# Side-chain swaps in a minibinder against a Leptospira helix-turn-helix protein

The target was a DNA-binding helix-turn-helix protein from Leptospira, or possibly one domain of it. Its site was a mostly helical surface, with hydrophobic side chains interspersed with charged and polar ones.

Target sequence: MTDEAKRLQKFMKQLGLTQVQIANETGYSQASISRYINGRDMDMQFLLKLKERYNANPIWFPTGEGSMFLSSSEELDKQTDEIRFLIRGLKEREGMLQFVQRIVKTTDSEWKKVQEMVRLLLGQDD

The starting binder had 63 residues and met this site with two helices and the loop between them.

Starting sequence: MSKRQRKAERAFRKFLRAIDLYESFLRNGPAGAVDDEGNEYSESDLVLMVRHALHKFRKALAA

Co-folded model of the target and the binder:
Amino acid sequence: MTDEAKRLQKFMKQLGLTQVQIANETGYSQASISRYINGRDMDMQFLLKLKERYNANPIWFPTGEGSMFLSSSEELDKQTDEIRFLIRGLKEREGMLQFVQRIVKTTDSEWKKVQEMVRLLLGQDD
Amino acid sequence: MSKRQRKAERAFRKFLRAIDLYESFLRNGPAGAVDDEGNEYSESDLVLMVRHALHKFRKALAA
Repeated sequence: MTDEAKRLQKFMKQLGLTQVQIANETGYSQASISRYINGRDMDMQFLLKLKERYNANPIWFPTGEGSMFLSSSEELDKQTDEIRFLIRGLKEREGMLQFVQRIVKTTDSEWKKVQEMVRLLLGQDD
Repeated sequence: MSKRQRKAERAFRKFLRAIDLYESFLRNGPAGAVDDEGNEYSESDLVLMVRHALHKFRKALAA
């Protein structure tokens, strides 16, 4: 059983929810809920429905990070700032998106060579 | 192309799509954040969508 499925079951137990209740509240089929409980990756639309209906934290299910429920506007604001910074870094540097696209297609051997080249040119992280 | 590489590429495209939708919201407000199925998204929804897609991309790269 995946950690994501275990967290969905923990969420249901804490709220006293059945599969039928979640299906009705989210508009998903009971078969879909059963697949999520059995380890199918939960799609983002489903996680957003859990957020809408139950104040669930969509990131907690796949990662275990943070809390089961959304807790504060300050934490959400911090996460928003972090994502905006990431997007700016990806979009504003000429060639960055094309570079990442090429990196995604590398083999493990090629990726290690790229990492070593970066280390030699720029030094260690930090 | 290996199965892992194809999975990583799909995850990256989904990540870029999430970013594009969020940027459309930033330029155009809520009207810019409606998907092909008519779903509307708040800014917090869009940030969470980008974070989720990033997680899936990182996971696909680590597989």

All structures and effects on binding described here were computed, not measured. Each mutant was made from the working design, meaning the best one so far, and compared with it.

## H52F

Binder H52, in helix 2, rested against target M44. In the H52F mutant, the binder's predicted hold on the target was stronger. The phenylalanine kept that contact and also reached target L47 and P62. These neighbours are all nonpolar, so a hydrophobic ring probably suited them better than the polar imidazole had. H52F entered the working design.

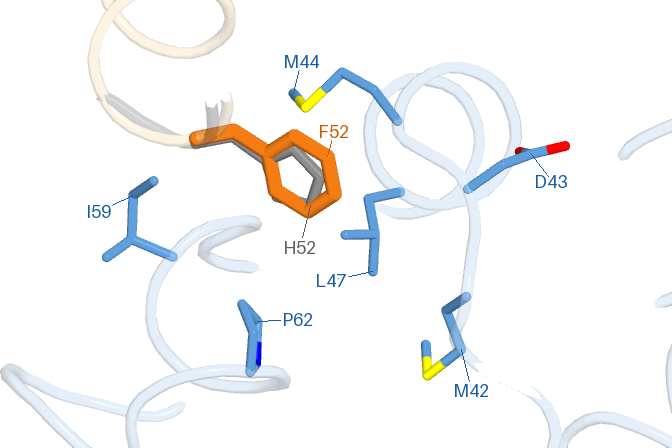
H52F, with the old side chain in gray, the new one in orange and target residues, including M44, L47 and P62, in blue. In every panel, a dashed line is a polar contact in that particular model; some don't hold up in repeat predictions, and the text doesn't count them.

## F52L

Binder F52, lying against target M44, L47 and P62, was swapped for leucine. In the model, this seemed to hurt binding. Leucine touched the same residues plus target P58 and I59, while binder K56 lost its salt bridge to target D41. A broad, flat ring may have fitted this patch better than a branched chain, despite having fewer partners. F52 stayed.

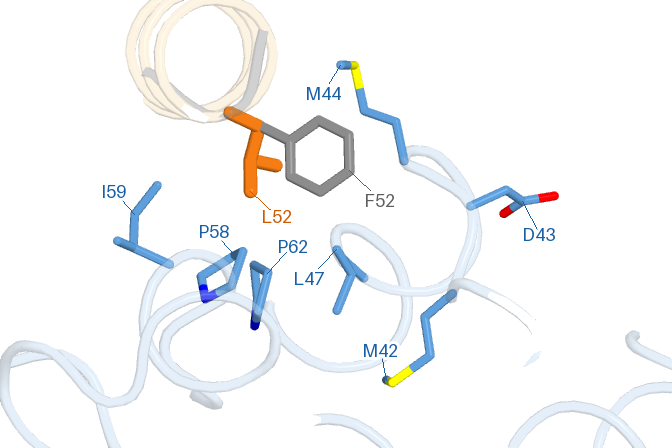
F52L among target M44, L47, P58, I59 and P62.

## I19D

Binder I19, in helix 1, leaned on target I87. The prediction was that binding would be compromised if I19D were made. The aspartate only grazed target R84, and the binder shifted, its E9 and F12 both leaving target V104. Replacing a hydrophobic contact with a short, charged side chain probably unsettled helix 1. The swap was dropped.

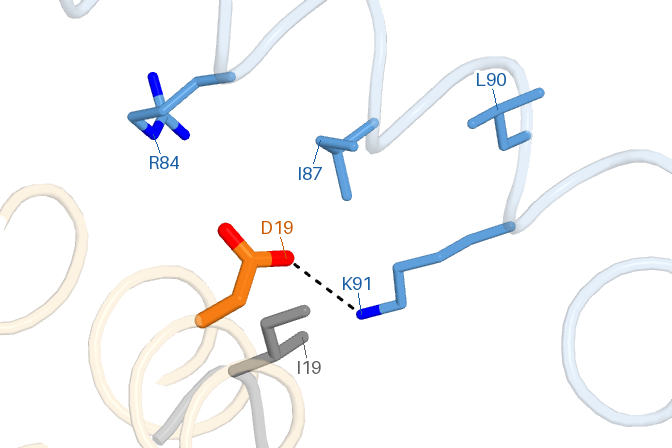
I19D near target R84, I87, L90 and K91.

## E9R

Binder E9, in helix 1, lay against target V104. For the E9R mutant, predicted affinity fell relative to the working design. Arginine still touched that valine, but binder R4 lost its salt bridge to target D108, and binder Q5 its hydrogen bond to the backbone of target K105. A positive charge near that lysine may have disturbed this end of the interface. E9 was retained.

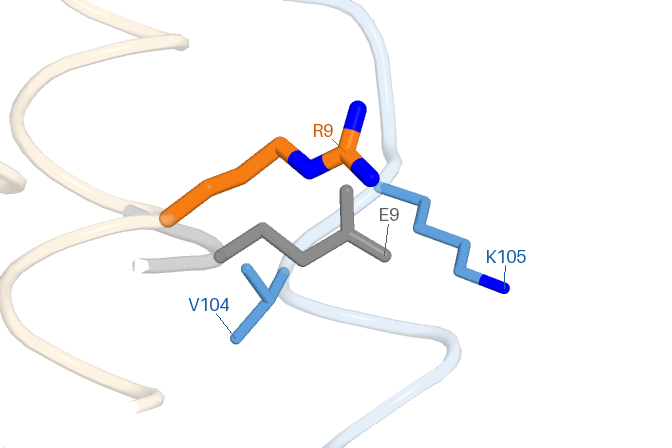
E9R beside target V104 and K105.

## D45Q

Binder D45, in helix 2, touched target L48 and formed a salt bridge with target K51. D45Q was predicted to bind far more loosely than the working design. Glutamine kept the leucine contact but had no charge to offer the lysine, which was the likely cause. Binder Y41 also stopped packing against target Q45. The aspartate stayed.

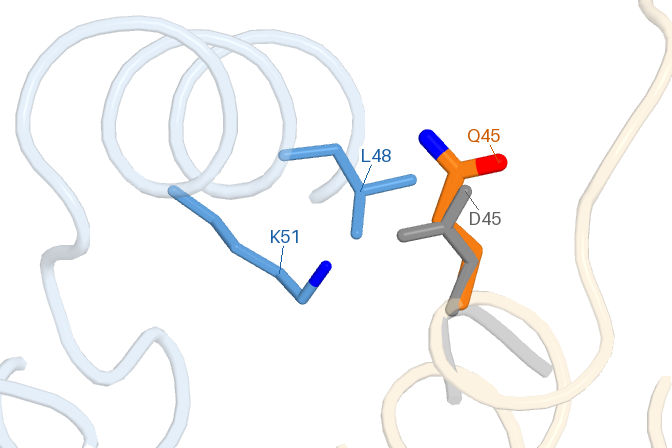
D45Q beside target L48 and K51.

## D45E

The same binder aspartate, partner to target L48 and K51, was lengthened to glutamate. For the D45E mutant, modelled binding deteriorated. The leucine contact survived, but the salt bridge did not, and binder S44 lost its hydrogen bond to target K51. Charge alone was apparently insufficient: the shorter aspartate seemed to place its carboxylate where the lysine could use it. D45 was kept.

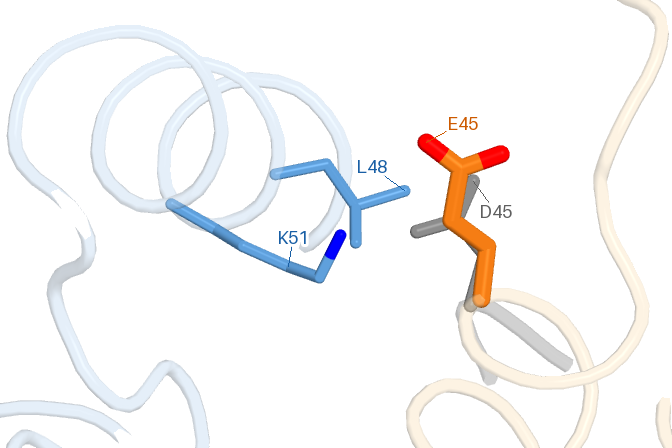
D45E beside target L48 and K51.

## F57Q

Binder F57, in helix 2, sat against target V100 and V104. In the F57Q mutant, the binder's computed hold was weaker. Glutamine made only glancing contact with target V104, and binder E9 lost touch with that residue. A flexible, polar amide was probably a poor substitute for a ring covering hydrophobic valines. F57 remained.

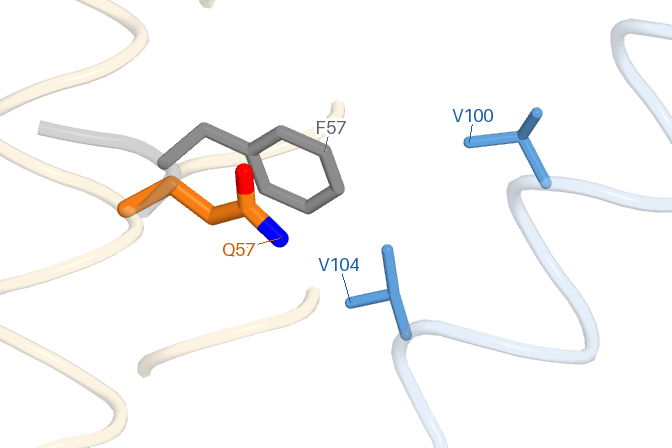
F57Q next to target V100 and V104.

## E43Y

Binder E43, in helix 2, formed a salt bridge with target R84. Swapping it for tyrosine seemed not to matter for predicted binding. The ring settled against target T80 and the bridge was gone. Either the new packing offset the loss, or this charge pair had contributed little. The working design kept E43.

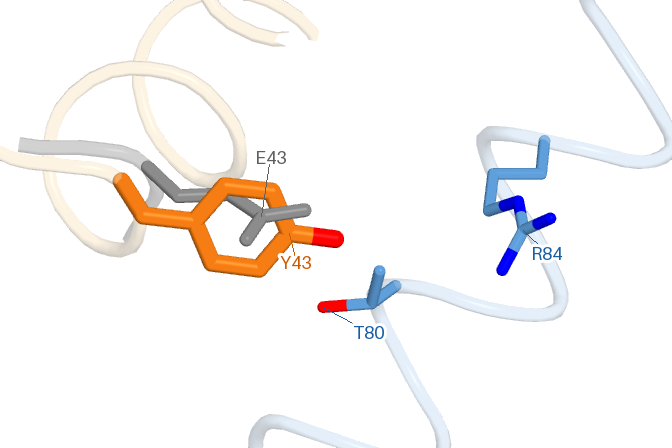
E43Y near target T80 and R84.

## L46D

Binder L46, in helix 2, had no consistent contact with the target. If L46D were made, binding would be expected to suffer severely. The mutant could not be placed reliably on the target, so contacts offered no explanation. The leucine may have supported the binder's own fold, where a charged residue with low helix propensity would be disruptive. The swap was rejected.

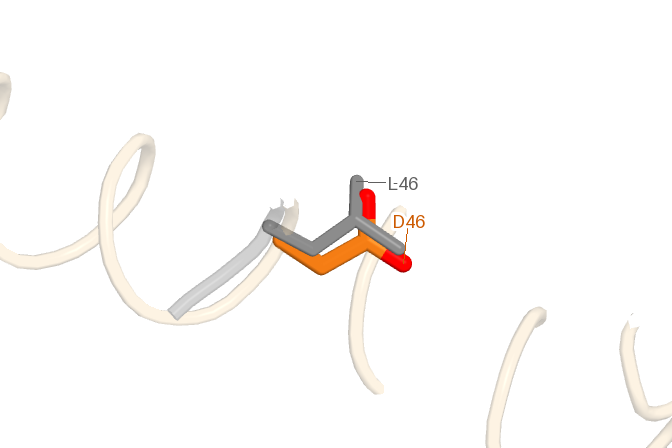
L46D, with no target residue close enough to be drawn.

## A8L

Binder A8, in helix 1, only brushed target V104. For the A8L mutant, computed affinity stayed about level with the working design. Leucine made fuller contact with the valine, but binder Q5 no longer packed against target K105 and T106. The gain and the loss may have cancelled out, and A8 was left in place.

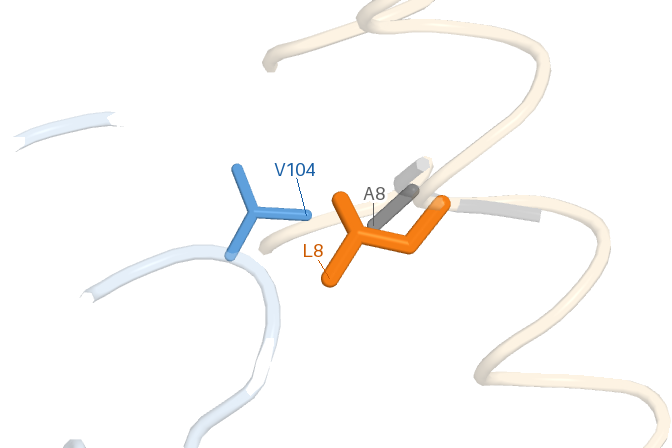
A8L next to target V104.

## S44T+R51Q

Two swaps came together in helix 2. Binder S44 had hydrogen-bonded to target K51, while binder R51 had touched target I59, Q79 and I83, with a hydrogen bond to Q79. S44T+R51Q was predicted to bind more tightly than the working design.

The threonine only skimmed target K51 and L76. The glutamine kept target I59 and I83 but gave up Q79, and further away binder R4 gained packing against target D108. These contacts did not readily explain the improvement, and neither swap was tested alone, so neither could take the credit. Both were carried forward.

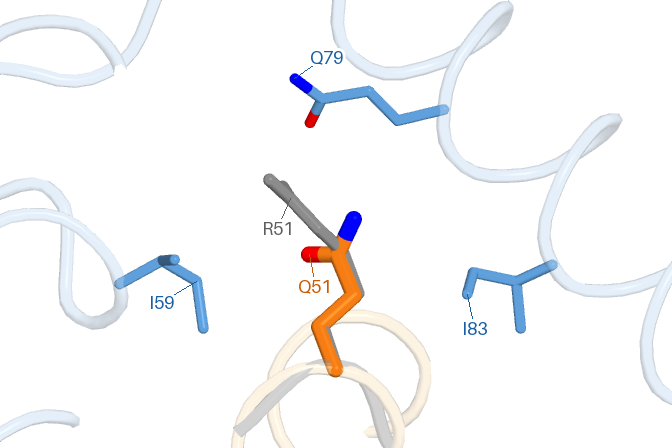
R51Q among target I59, Q79 and I83.

## L48F

Binder L48, in helix 2, contacted target K51 and P58. For the L48F mutant, modelled binding improved. The ring kept target P58 and spread across target M44, L47, L48 and I59, while binder T44 gained a hydrogen bond to target K51. The larger side chain probably filled this hydrophobic patch more completely, alongside binder F52. L48F joined the working design.

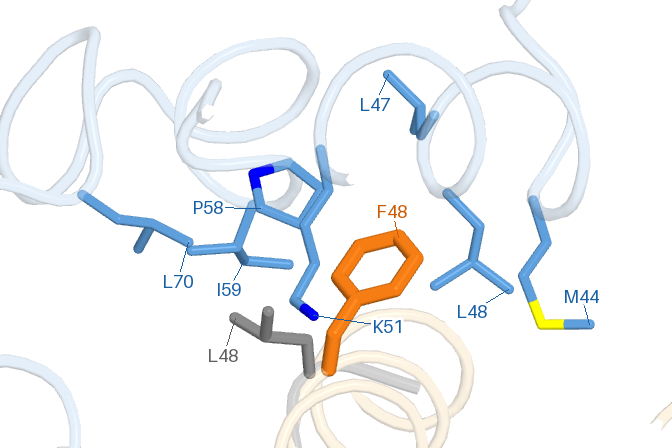
L48F among target M44, L47, L48, K51, P58 and I59.

## Q51L

Binder Q51 rested on target I59 and I83. In the Q51L mutant, the binder's predicted hold was weaker. Leucine touched the same isoleucines, but binder V47 lost target I83 and binder F48 lost target M44. Although leucine matched its partners chemically, its branched shape may have nudged its neighbours out of position. Q51 stayed.

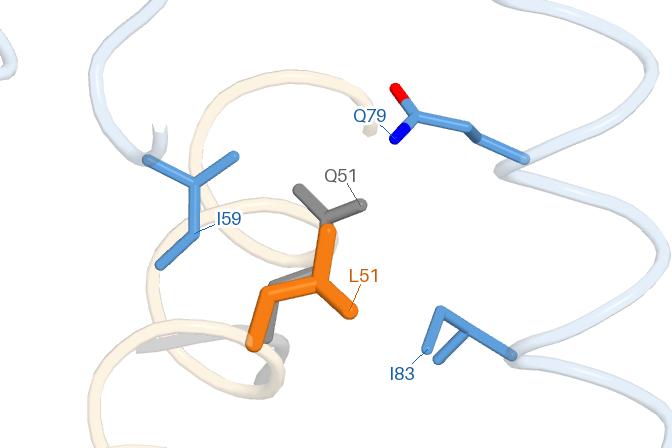
Q51L among target I59, Q79 and I83.

## F48M

Binder F48, in contact with target M44, L47, L48, P58 and I59, was swapped for methionine. This appeared to hurt computed binding. Of those partners, methionine kept only P58, touching target K51 and L70 instead, and binder T44 lost its hydrogen bond. Like the original leucine, it seemed unable to cover the patch as the ring had. F48 was retained.

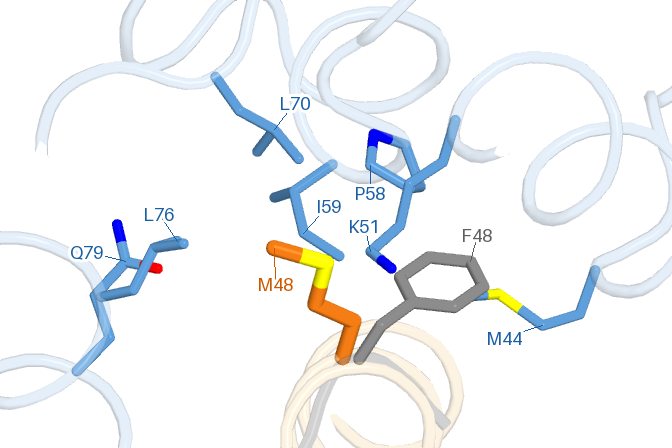
F48M near target M44, K51, P58, I59 and L70.

## E23Y

Binder E23, in helix 1, touched target I87 and formed a salt bridge with target K91. If E23Y were made, binding would be expected to remain much the same. Tyrosine lay along target I87, K91 and E92 and hydrogen-bonded to E92. Those gains may have been offset by the loss of its own position's salt bridge and the one between binder R4 and target D108. E23 was kept.

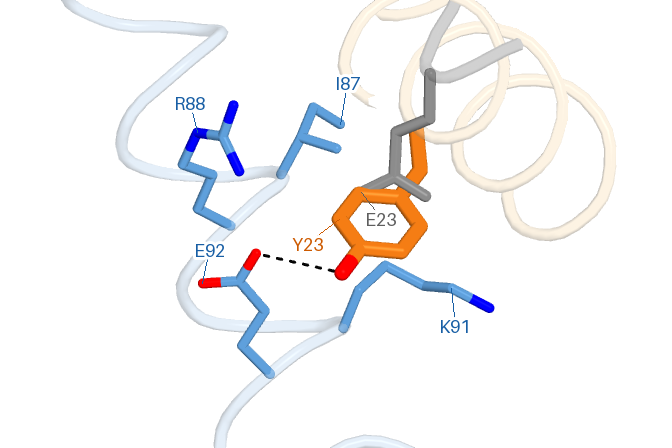
E23Y beside target I87, R88, K91 and E92.

## F52N

In the working design, binder F52 pressed against target M44 and L47. For the F52N mutant, predicted affinity fell. Asparagine scarcely reached target M44, I59 and P62, and was probably too small and too polar for this hydrophobic surface. The swap was not kept.

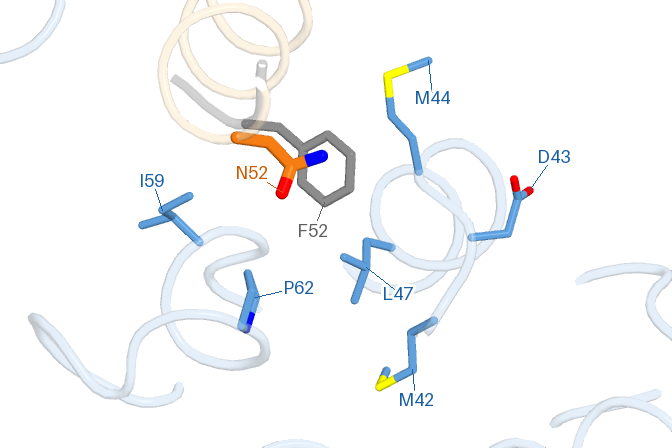
F52N among target M44, L47, I59 and P62.

## The resulting design: S44T+L48F+R51Q+H52F

The best design overall carried these four swaps, all in helix 2, and was predicted to bind far better than the starting binder. Its interface was modelled with confidence.

Final sequence: MSKRQRKAERAFRKFLRAIDLYESFLRNGPAGAVDDEGNEYSETDLVFMVQFALHKFRKALAA

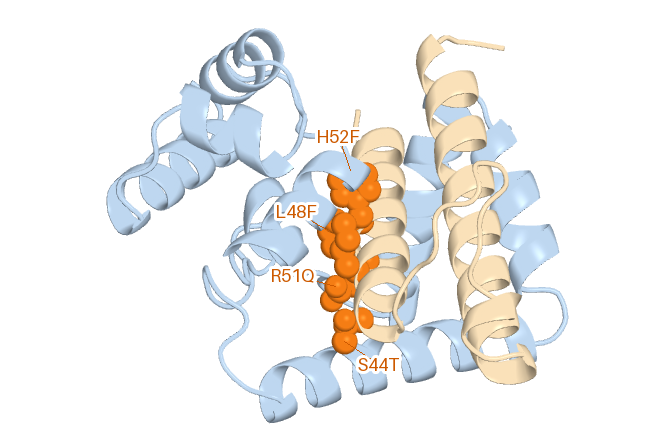
The whole complex, with the target in pale blue, the binder in pale orange and the side chains of S44T+L48F+R51Q+H52F as orange spheres.

## What this target wanted from a binder

The predictions favored phenylalanine at binder positions 48 and 52, over the hydrophobic patch around target M44, L47, P58 and I59. Leucine and methionine did less well at 48, as did histidine, leucine and asparagine at 52, suggesting that shape mattered along with hydrophobicity. At binder position 45 they favored aspartate, the only residue tried there that formed a salt bridge with target K51. Binder T44 and Q51 were favored as a pair, and glutamine outdid leucine at 51.

Elsewhere, the predictions favored keeping binder I19 on target I87 and binder F57 on target V100 and V104, both hydrophobic pairings. Binder positions 8, 23 and 43 each tolerated the one larger residue tried, without a clear gain.

The swaps to avoid, on this computed evidence, were those that put polar or charged groups in place of these hydrophobic side chains, neutralized or lengthened binder D45, or reversed the charge of binder E9. The predictions also strongly favored leucine over aspartate at binder position 46, even though that leucine made no lasting contact with the target.